Interviewer: The target is a 3'-5' exonuclease domain-containing protein from Poaceae.

Target sequence: MMKGTYDTDVVMDDGTTIRTTVTNSGDAVESFLREVVGKHGRQLLVGIDTEWRVVPTENGRPKNQMAVLQLCVGRRGLVFQIFHADHVPGALKDFLACPDHRFLGVAVDGDVRRLSEDCGLAVANAVELRHVAAEVLSRPEFRNAGLKALTREVMGVHIDKPKRLTMSKWDEHRLSMEQVQYACIDAFVSYEIGRLLLTAGPDPV

Starting binder: QRSEDRYSAEEIRIRIARYKRRVRELEEEMREIERSPDAGSEEGRERYRHLLKHAEFLKALIERFEEELAAL

Designer: All structures and binding effects here are computed predictions, not experimental findings.

Interviewer: I'm worried that changing the binder's glutamate 11 to phenylalanine and leucine 58 to arginine might wreck binding. Should I be?

Designer: Yes, predicted binding is far worse, with no reliable placement of the binder. Glu11 gives up its salt bridge to target Arg75, and Arg58 may bring charge against the target's nonpolar Val154. Either could be responsible, and the starting design remains the parent.

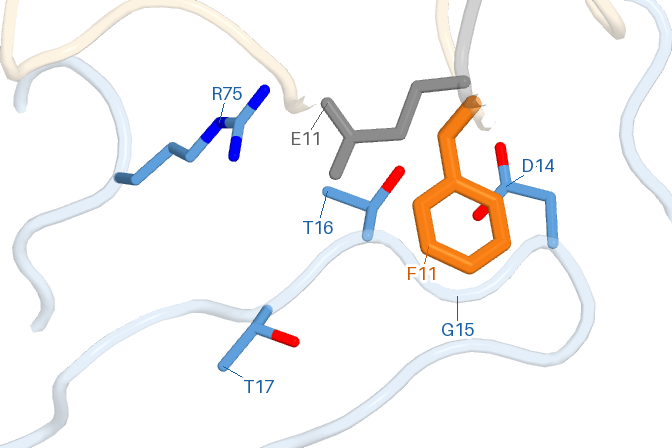
Glutamate 11 to phenylalanine near target Thr16 and Arg75, with the old side chain gray, the new one orange and target residues blue. Dashes in these pictures mark polar contacts in a single prediction; the text goes by what most predictions agree on, which may be fewer bonds.

Interviewer: Are arginine 18 to threonine, leucine 58 to methionine and leucine 61 to phenylalanine likely to strengthen binding?

Designer: No, they are predicted to weaken it greatly. Phe61 reaches more hydrophobic surface, adding target Val154 and Leu196, but Thr18 loses the salt bridge to target Asp14, and Met58 only grazes the target. The contacts don't single out a cause.

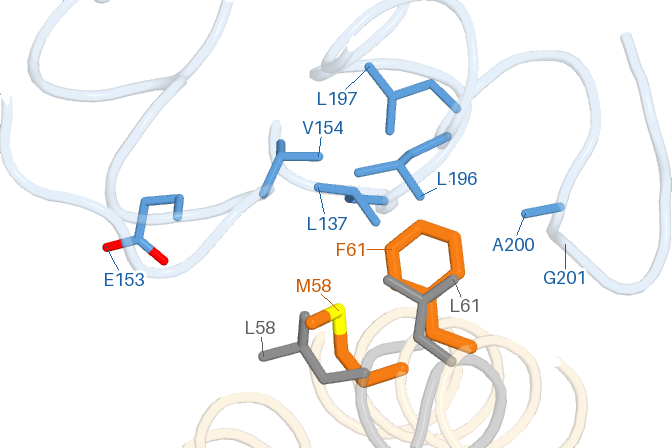
Leucine 61 to phenylalanine and leucine 58 to methionine, near target Val154, Leu196 and Ala200.

Interviewer: Is binding worse or better with glutamate 4 to alanine and arginine 22 to phenylalanine?

Designer: Neither; the prediction is about the same, so the parent stays. Salt bridges to target Lys39 and Glu153 give way to packing against its His40 and Gly156. The binder shifts and finds new hydrogen bonds, which may compensate.

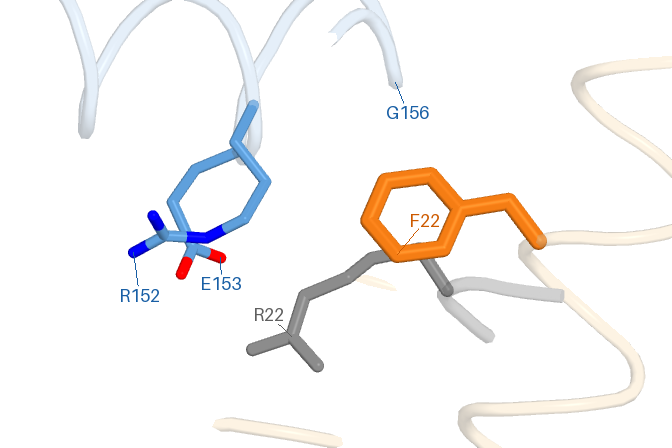
Arginine 22 to phenylalanine, near target Arg152, Glu153 and Gly156.

Interviewer: Should I worry about arginine 18 to asparagine, histidine 50 to glutamine, arginine 64 to glycine and glutamate 68 to glutamine?

Designer: No, modelled binding improves, and this becomes the parent. Asn18 still rests against target Gly156 and Gln50 against target Ser138 and Pro140, while Gly64 and Gln68 make only glancing contact. Arg18's salt bridge and Arg64's hydrogen bonds disappear, but on the binder's second helix Arg47 now pairs with target Glu141 and Leu61 meets target Leu196. The benefit may therefore be indirect.

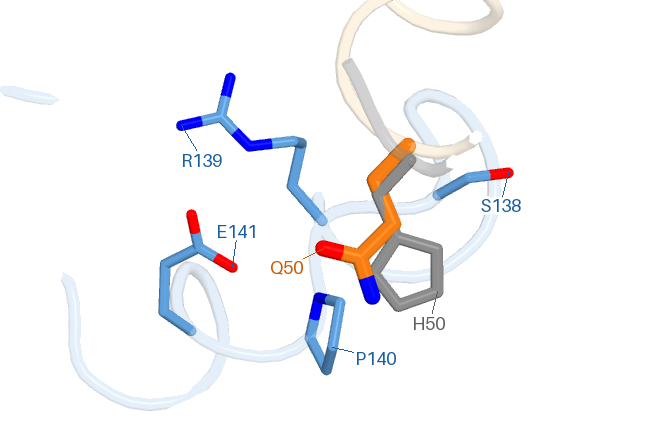
Histidine 50 to glutamine, near target Ser138 and Pro140.

Interviewer: Are aspartate 5 to methionine, isoleucine 14 to valine and phenylalanine 57 to isoleucine likely to help?

Designer: No, binding is expected to weaken. Met5, in the binder's opening loop, gains packing around target Phe188 and Tyr191, and Val14 keeps its contact. But Ile57 holds only target Leu137, whereas the ring also covers its Val136 and Leu197. That lost coverage may outweigh the gain.

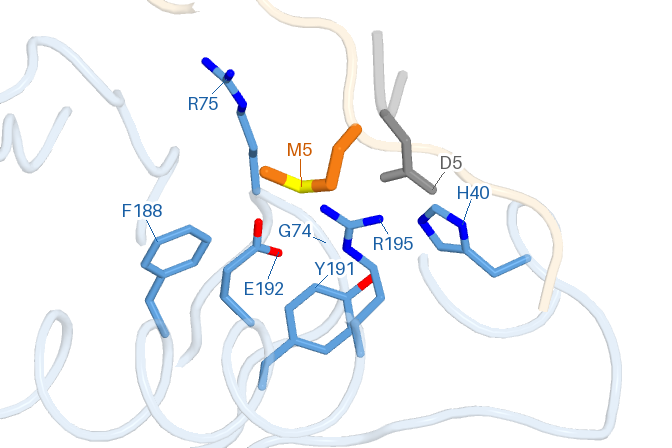
Aspartate 5 to methionine, near target Arg75, Phe188 and Tyr191.

Interviewer: Is binding worse or better with arginine 2 to lysine, asparagine 18 to isoleucine and lysine 53 to tyrosine?

Designer: Far worse, by prediction. Lys2 remains peripheral, Ile18 still meets target Gly156, and Tyr53 adds target Leu137. These contacts don't explain the drop.

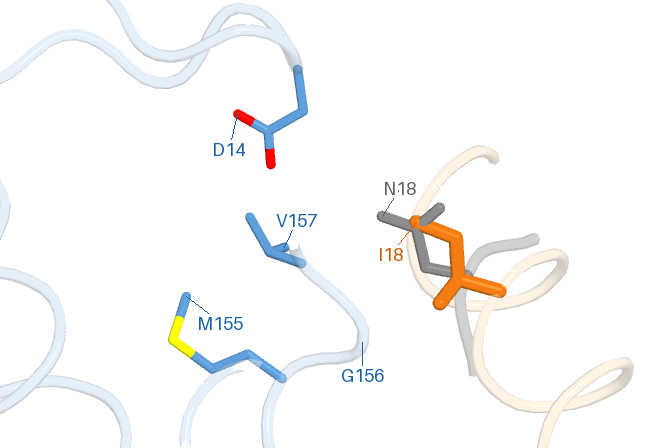
Asparagine 18 to isoleucine, near target Asp14 and Gly156.

Interviewer: Might glutamate 4 to leucine and leucine 26 to phenylalanine damage binding?

Designer: Yes, it is predicted to worsen. Leu4 gains packing against target His40 and Val73, while Phe26 hardly engages. Meanwhile the binder's His54, Leu61 and Phe65 each lose a contact, so the loop may gain at the second helix's expense.

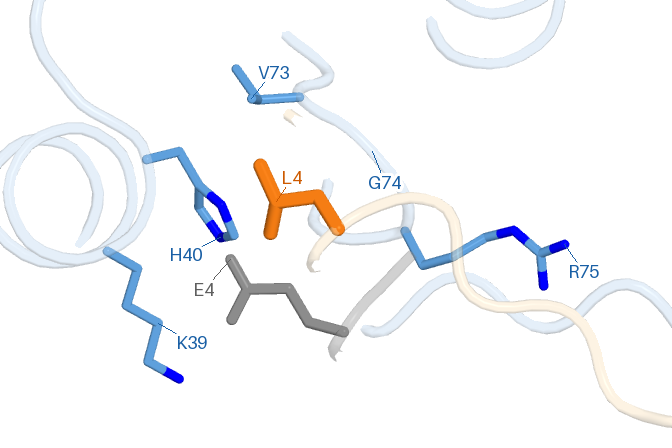
Glutamate 4 to leucine, near target His40, Val73 and Arg75.

Interviewer: Are arginine 15 to asparagine and glutamine 50 to valine likely to strengthen binding?

Designer: No, computed binding falls sharply. Arg15, on the binder's first helix, forms salt bridges with target Asp14 and Glu192; short, neutral asparagine makes neither. That is a plausible cause, although Val50 also trades target Ser138 and Pro140 for Arg139.

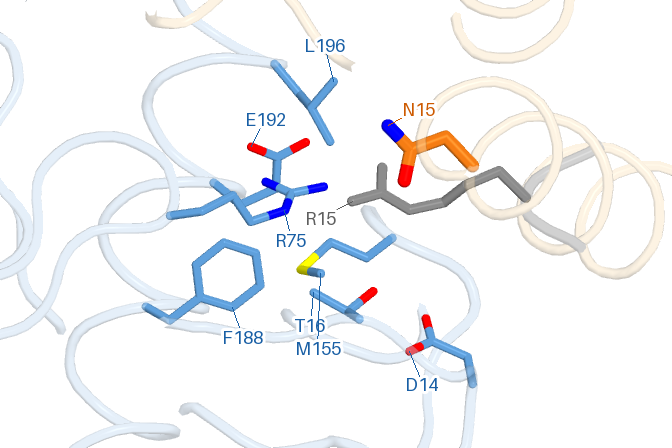
Arginine 15 to asparagine, near target Asp14 and Glu192.

Interviewer: Is it worse or better with arginine 15 to asparagine, histidine 54 to tryptophan and phenylalanine 65 to leucine?

Designer: Much worse in the prediction, with no dependable binding arrangement. Position 15 again loses its charge, and Phe65's ring is no longer there to meet target Pro202. The parent's His54 nestles among target Leu137, Arg139, Phe142 and Glu153, where tryptophan may be too bulky.

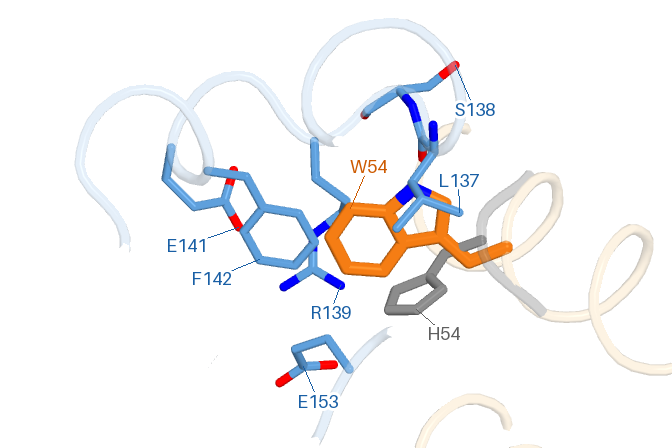
Histidine 54 to tryptophan, laid onto the parent's pose near target Leu137, Arg139 and Glu153.

Interviewer: I'm uneasy about arginine 2 to tyrosine, arginine 15 to lysine and lysine 53 to histidine. Should I be?

Designer: No, predicted binding improves, and all three carry forward. Lys15 lets go of target Glu192 but keeps the bridge to its Asp14 and adds a hydrogen bond to its Thr16. His53 gains a hydrogen bond to the backbone of target Val136 and packing against its Leu137. Tyr2 has no steady partner here, though the binder's loop gains backbone hydrogen bonds to target Arg75. Any of these gains could contribute.

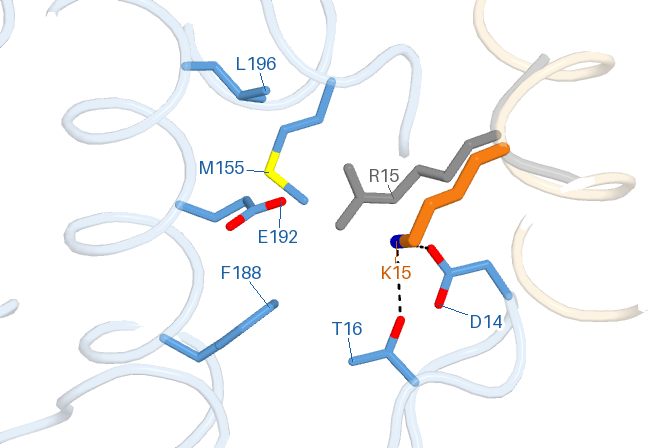
Arginine 15 to lysine, near target Asp14, Thr16 and Glu192.

Interviewer: Are glutamate 11 to histidine, lysine 15 to threonine and glycine 64 to leucine likely to tighten binding?

Designer: No, it is expected to be far weaker. His11 finds the backbone of target Gly15, but the salt bridges to target Arg75 and Asp14 vanish, and Leu64 finds no lasting contact. Losing those charge pairs, along with some loop hydrogen bonds, probably matters most.

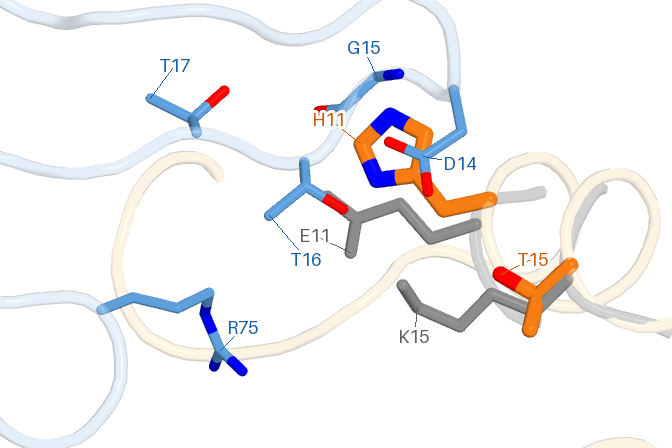
Glutamate 11 to histidine and lysine 15 to threonine, near target Asp14, Gly15 and Arg75.

Interviewer: Is binding worse or better with histidine 54 to methionine and phenylalanine 57 to leucine?

Designer: Far worse as modelled, and the binder's position becomes uncertain. Both parent rings lie against target Leu137, and His54 hydrogen-bonds to the target's Arg139 and Glu153 backbone. Hydrophobicity alone apparently cannot replace that combination of shape and polarity.

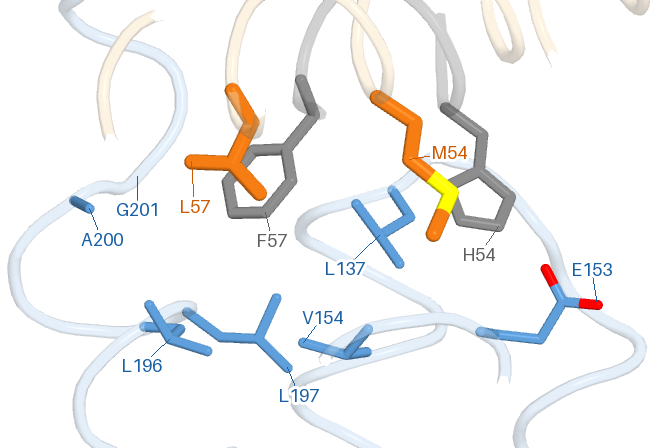
Phenylalanine 57 to leucine and histidine 54 to methionine, near target Leu137, Glu153 and Leu197.

Interviewer: Should I fear for binding with tyrosine 19 to leucine and phenylalanine 65 to tyrosine?

Designer: No, it is predicted to improve, making this the parent. Leu19 gives up a hydrogen bond to the backbone of target Val154 but stays against its Met155. Tyr65 leaves target Pro202 and only skims the surface. The binder's Leu58 now settles onto target Val154, so the smaller residue at 19 may allow closer packing, though neither substitution appears alone.

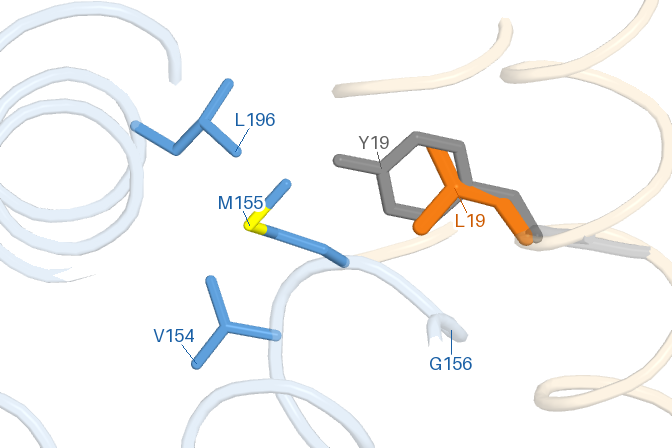
Tyrosine 19 to leucine, near target Val154 and Met155.

Interviewer: Are arginine 22 to glutamate, arginine 47 to aspartate and histidine 53 to glutamine likely to help?

Designer: No, expect a large loss of binding. The salt bridges to target Glu153 and Glu141 break, and Glu22 now faces that same Glu153, probably repelling it. Gln53 hydrogen-bonds to target Ser138 but loses its Val136 and Leu137.

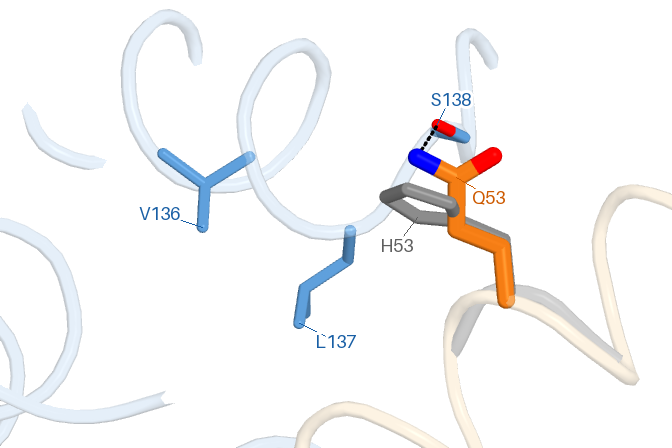
Histidine 53 to glutamine, near target Val136, Leu137 and Ser138.

Interviewer: Is it worse or better with aspartate 5 to glutamine, asparagine 18 to threonine, glutamine 50 to tyrosine and leucine 58 to arginine?

Designer: Predicted binding is far worse, with no trustworthy structure to read new contacts from. Both steps containing Arg58 end this way, suggesting that a long, charged side chain fits poorly against target Val154, but other substitutions accompany it each time.

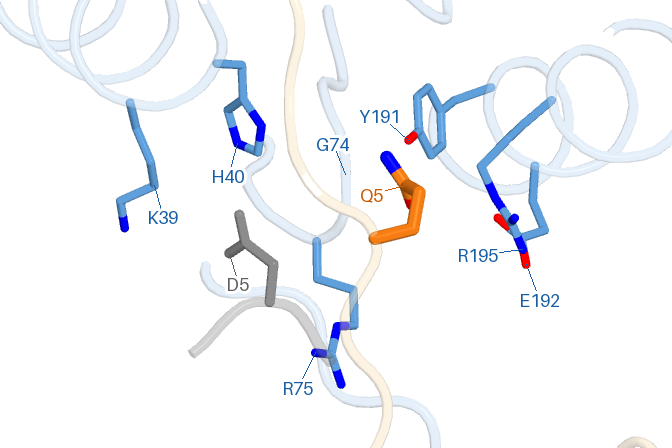
Aspartate 5 to glutamine, laid onto the parent's pose near target His40 and Arg75.

Interviewer: Could lysine 15 to threonine, histidine 54 to glutamine and leucine 61 to methionine wreck binding?

Designer: Yes, computed binding drops steeply. Gln54 preserves histidine's hydrogen bonds but loses much of its packing, including target Phe142. Thr15 loses the bridge to target Asp14, and Met61 loses target Ala200. Keeping the hydrogen bonds at 54 seems insufficient against these combined losses.

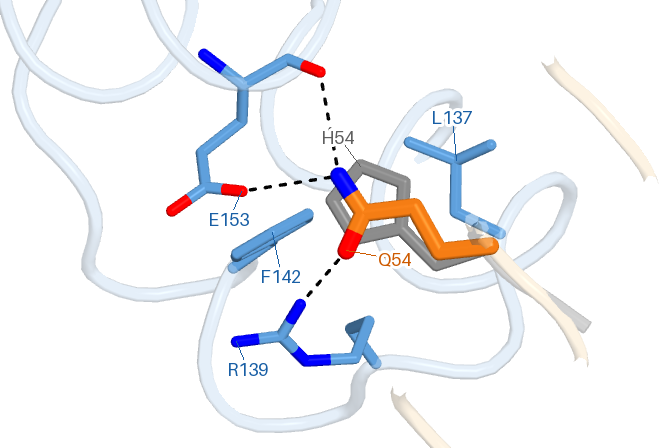
Histidine 54 to glutamine, near target Arg139, Phe142 and Glu153.

Interviewer: Are arginine 6 to tyrosine and tyrosine 7 to phenylalanine likely to strengthen binding?

Designer: No, the prediction is roughly neutral, so the parent stays. Position 6 holds target Arg75 through the binder's backbone, which may explain its tolerance. Phe7 loses the hydrogen bond to target Glu192 but keeps its ring against that Arg75, suggesting the hydroxyl is dispensable.

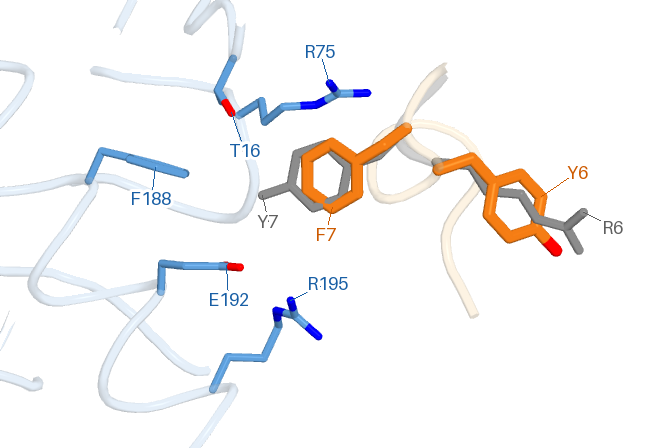
Tyrosine 7 to phenylalanine and arginine 6 to tyrosine, near target Arg75 and Glu192.

Interviewer: Is binding worse or better with tyrosine 2 to glutamine, arginine 6 to glutamate, glutamate 11 to proline and arginine 22 to glutamine?

Designer: Worse, as predicted. In this parent Tyr2 lies against target Lys39 and His40 and Arg6 holds its Arg75; both replacements disengage. Pro11 loses the bridge to target Arg75, and Gln22 trades the bridge to target Glu153 for a hydrogen bond. Several losses probably add up.

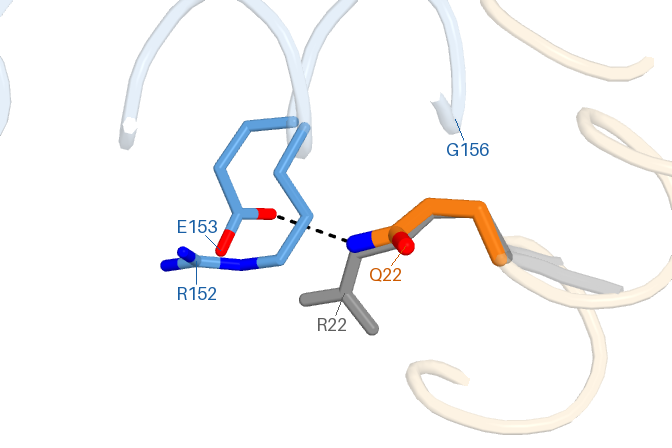
Arginine 22 to glutamine, near target Arg152 and Glu153.

Interviewer: Which design is best overall?

Designer: The parent that adds Leu19 and Tyr65 to the earlier Tyr2, Lys15, Asn18, Gln50, His53, Gly64 and Gln68. It is predicted to bind far better than the start, with a confidently modelled interface.

Final binder: QYSEDRYSAEEIRIKIANLKRRVRELEEEMREIERSPDAGSEEGRERYRQLLHHAEFLKALIEGYEEQLAAL

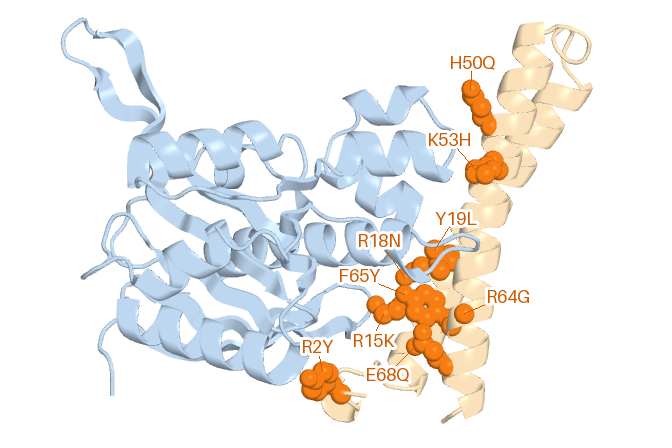
The final complex, with the target pale blue, the binder pale orange and side chains that differ from the start as orange spheres.

Interviewer: What does this target want from a binder?

Designer: Substitutions come in groups, so individual preferences are inferences. On the binder's first helix, the predictions favor complementary charges: Glu11 facing target Arg75, and lysine or arginine at 15 facing target Asp14. In the loop, they favor backbone hydrogen bonds to target Arg75 and accept tyrosine or phenylalanine at 7.

On the second helix, they favor His53, His54 and Phe57 around target Leu137, the histidines supplying both packing and hydrogen bonds. Leucines at binder positions 19, 58 and 61 suit the target's nonpolar Met155, Val154 and Leu196.

They argue against short, neutral residues at 15, arginine at 58, acids at 22 and 47 together, and replacing Glu11, His54 or Phe57. Extra loop packing is no predicted advantage when the second helix loses contacts in exchange.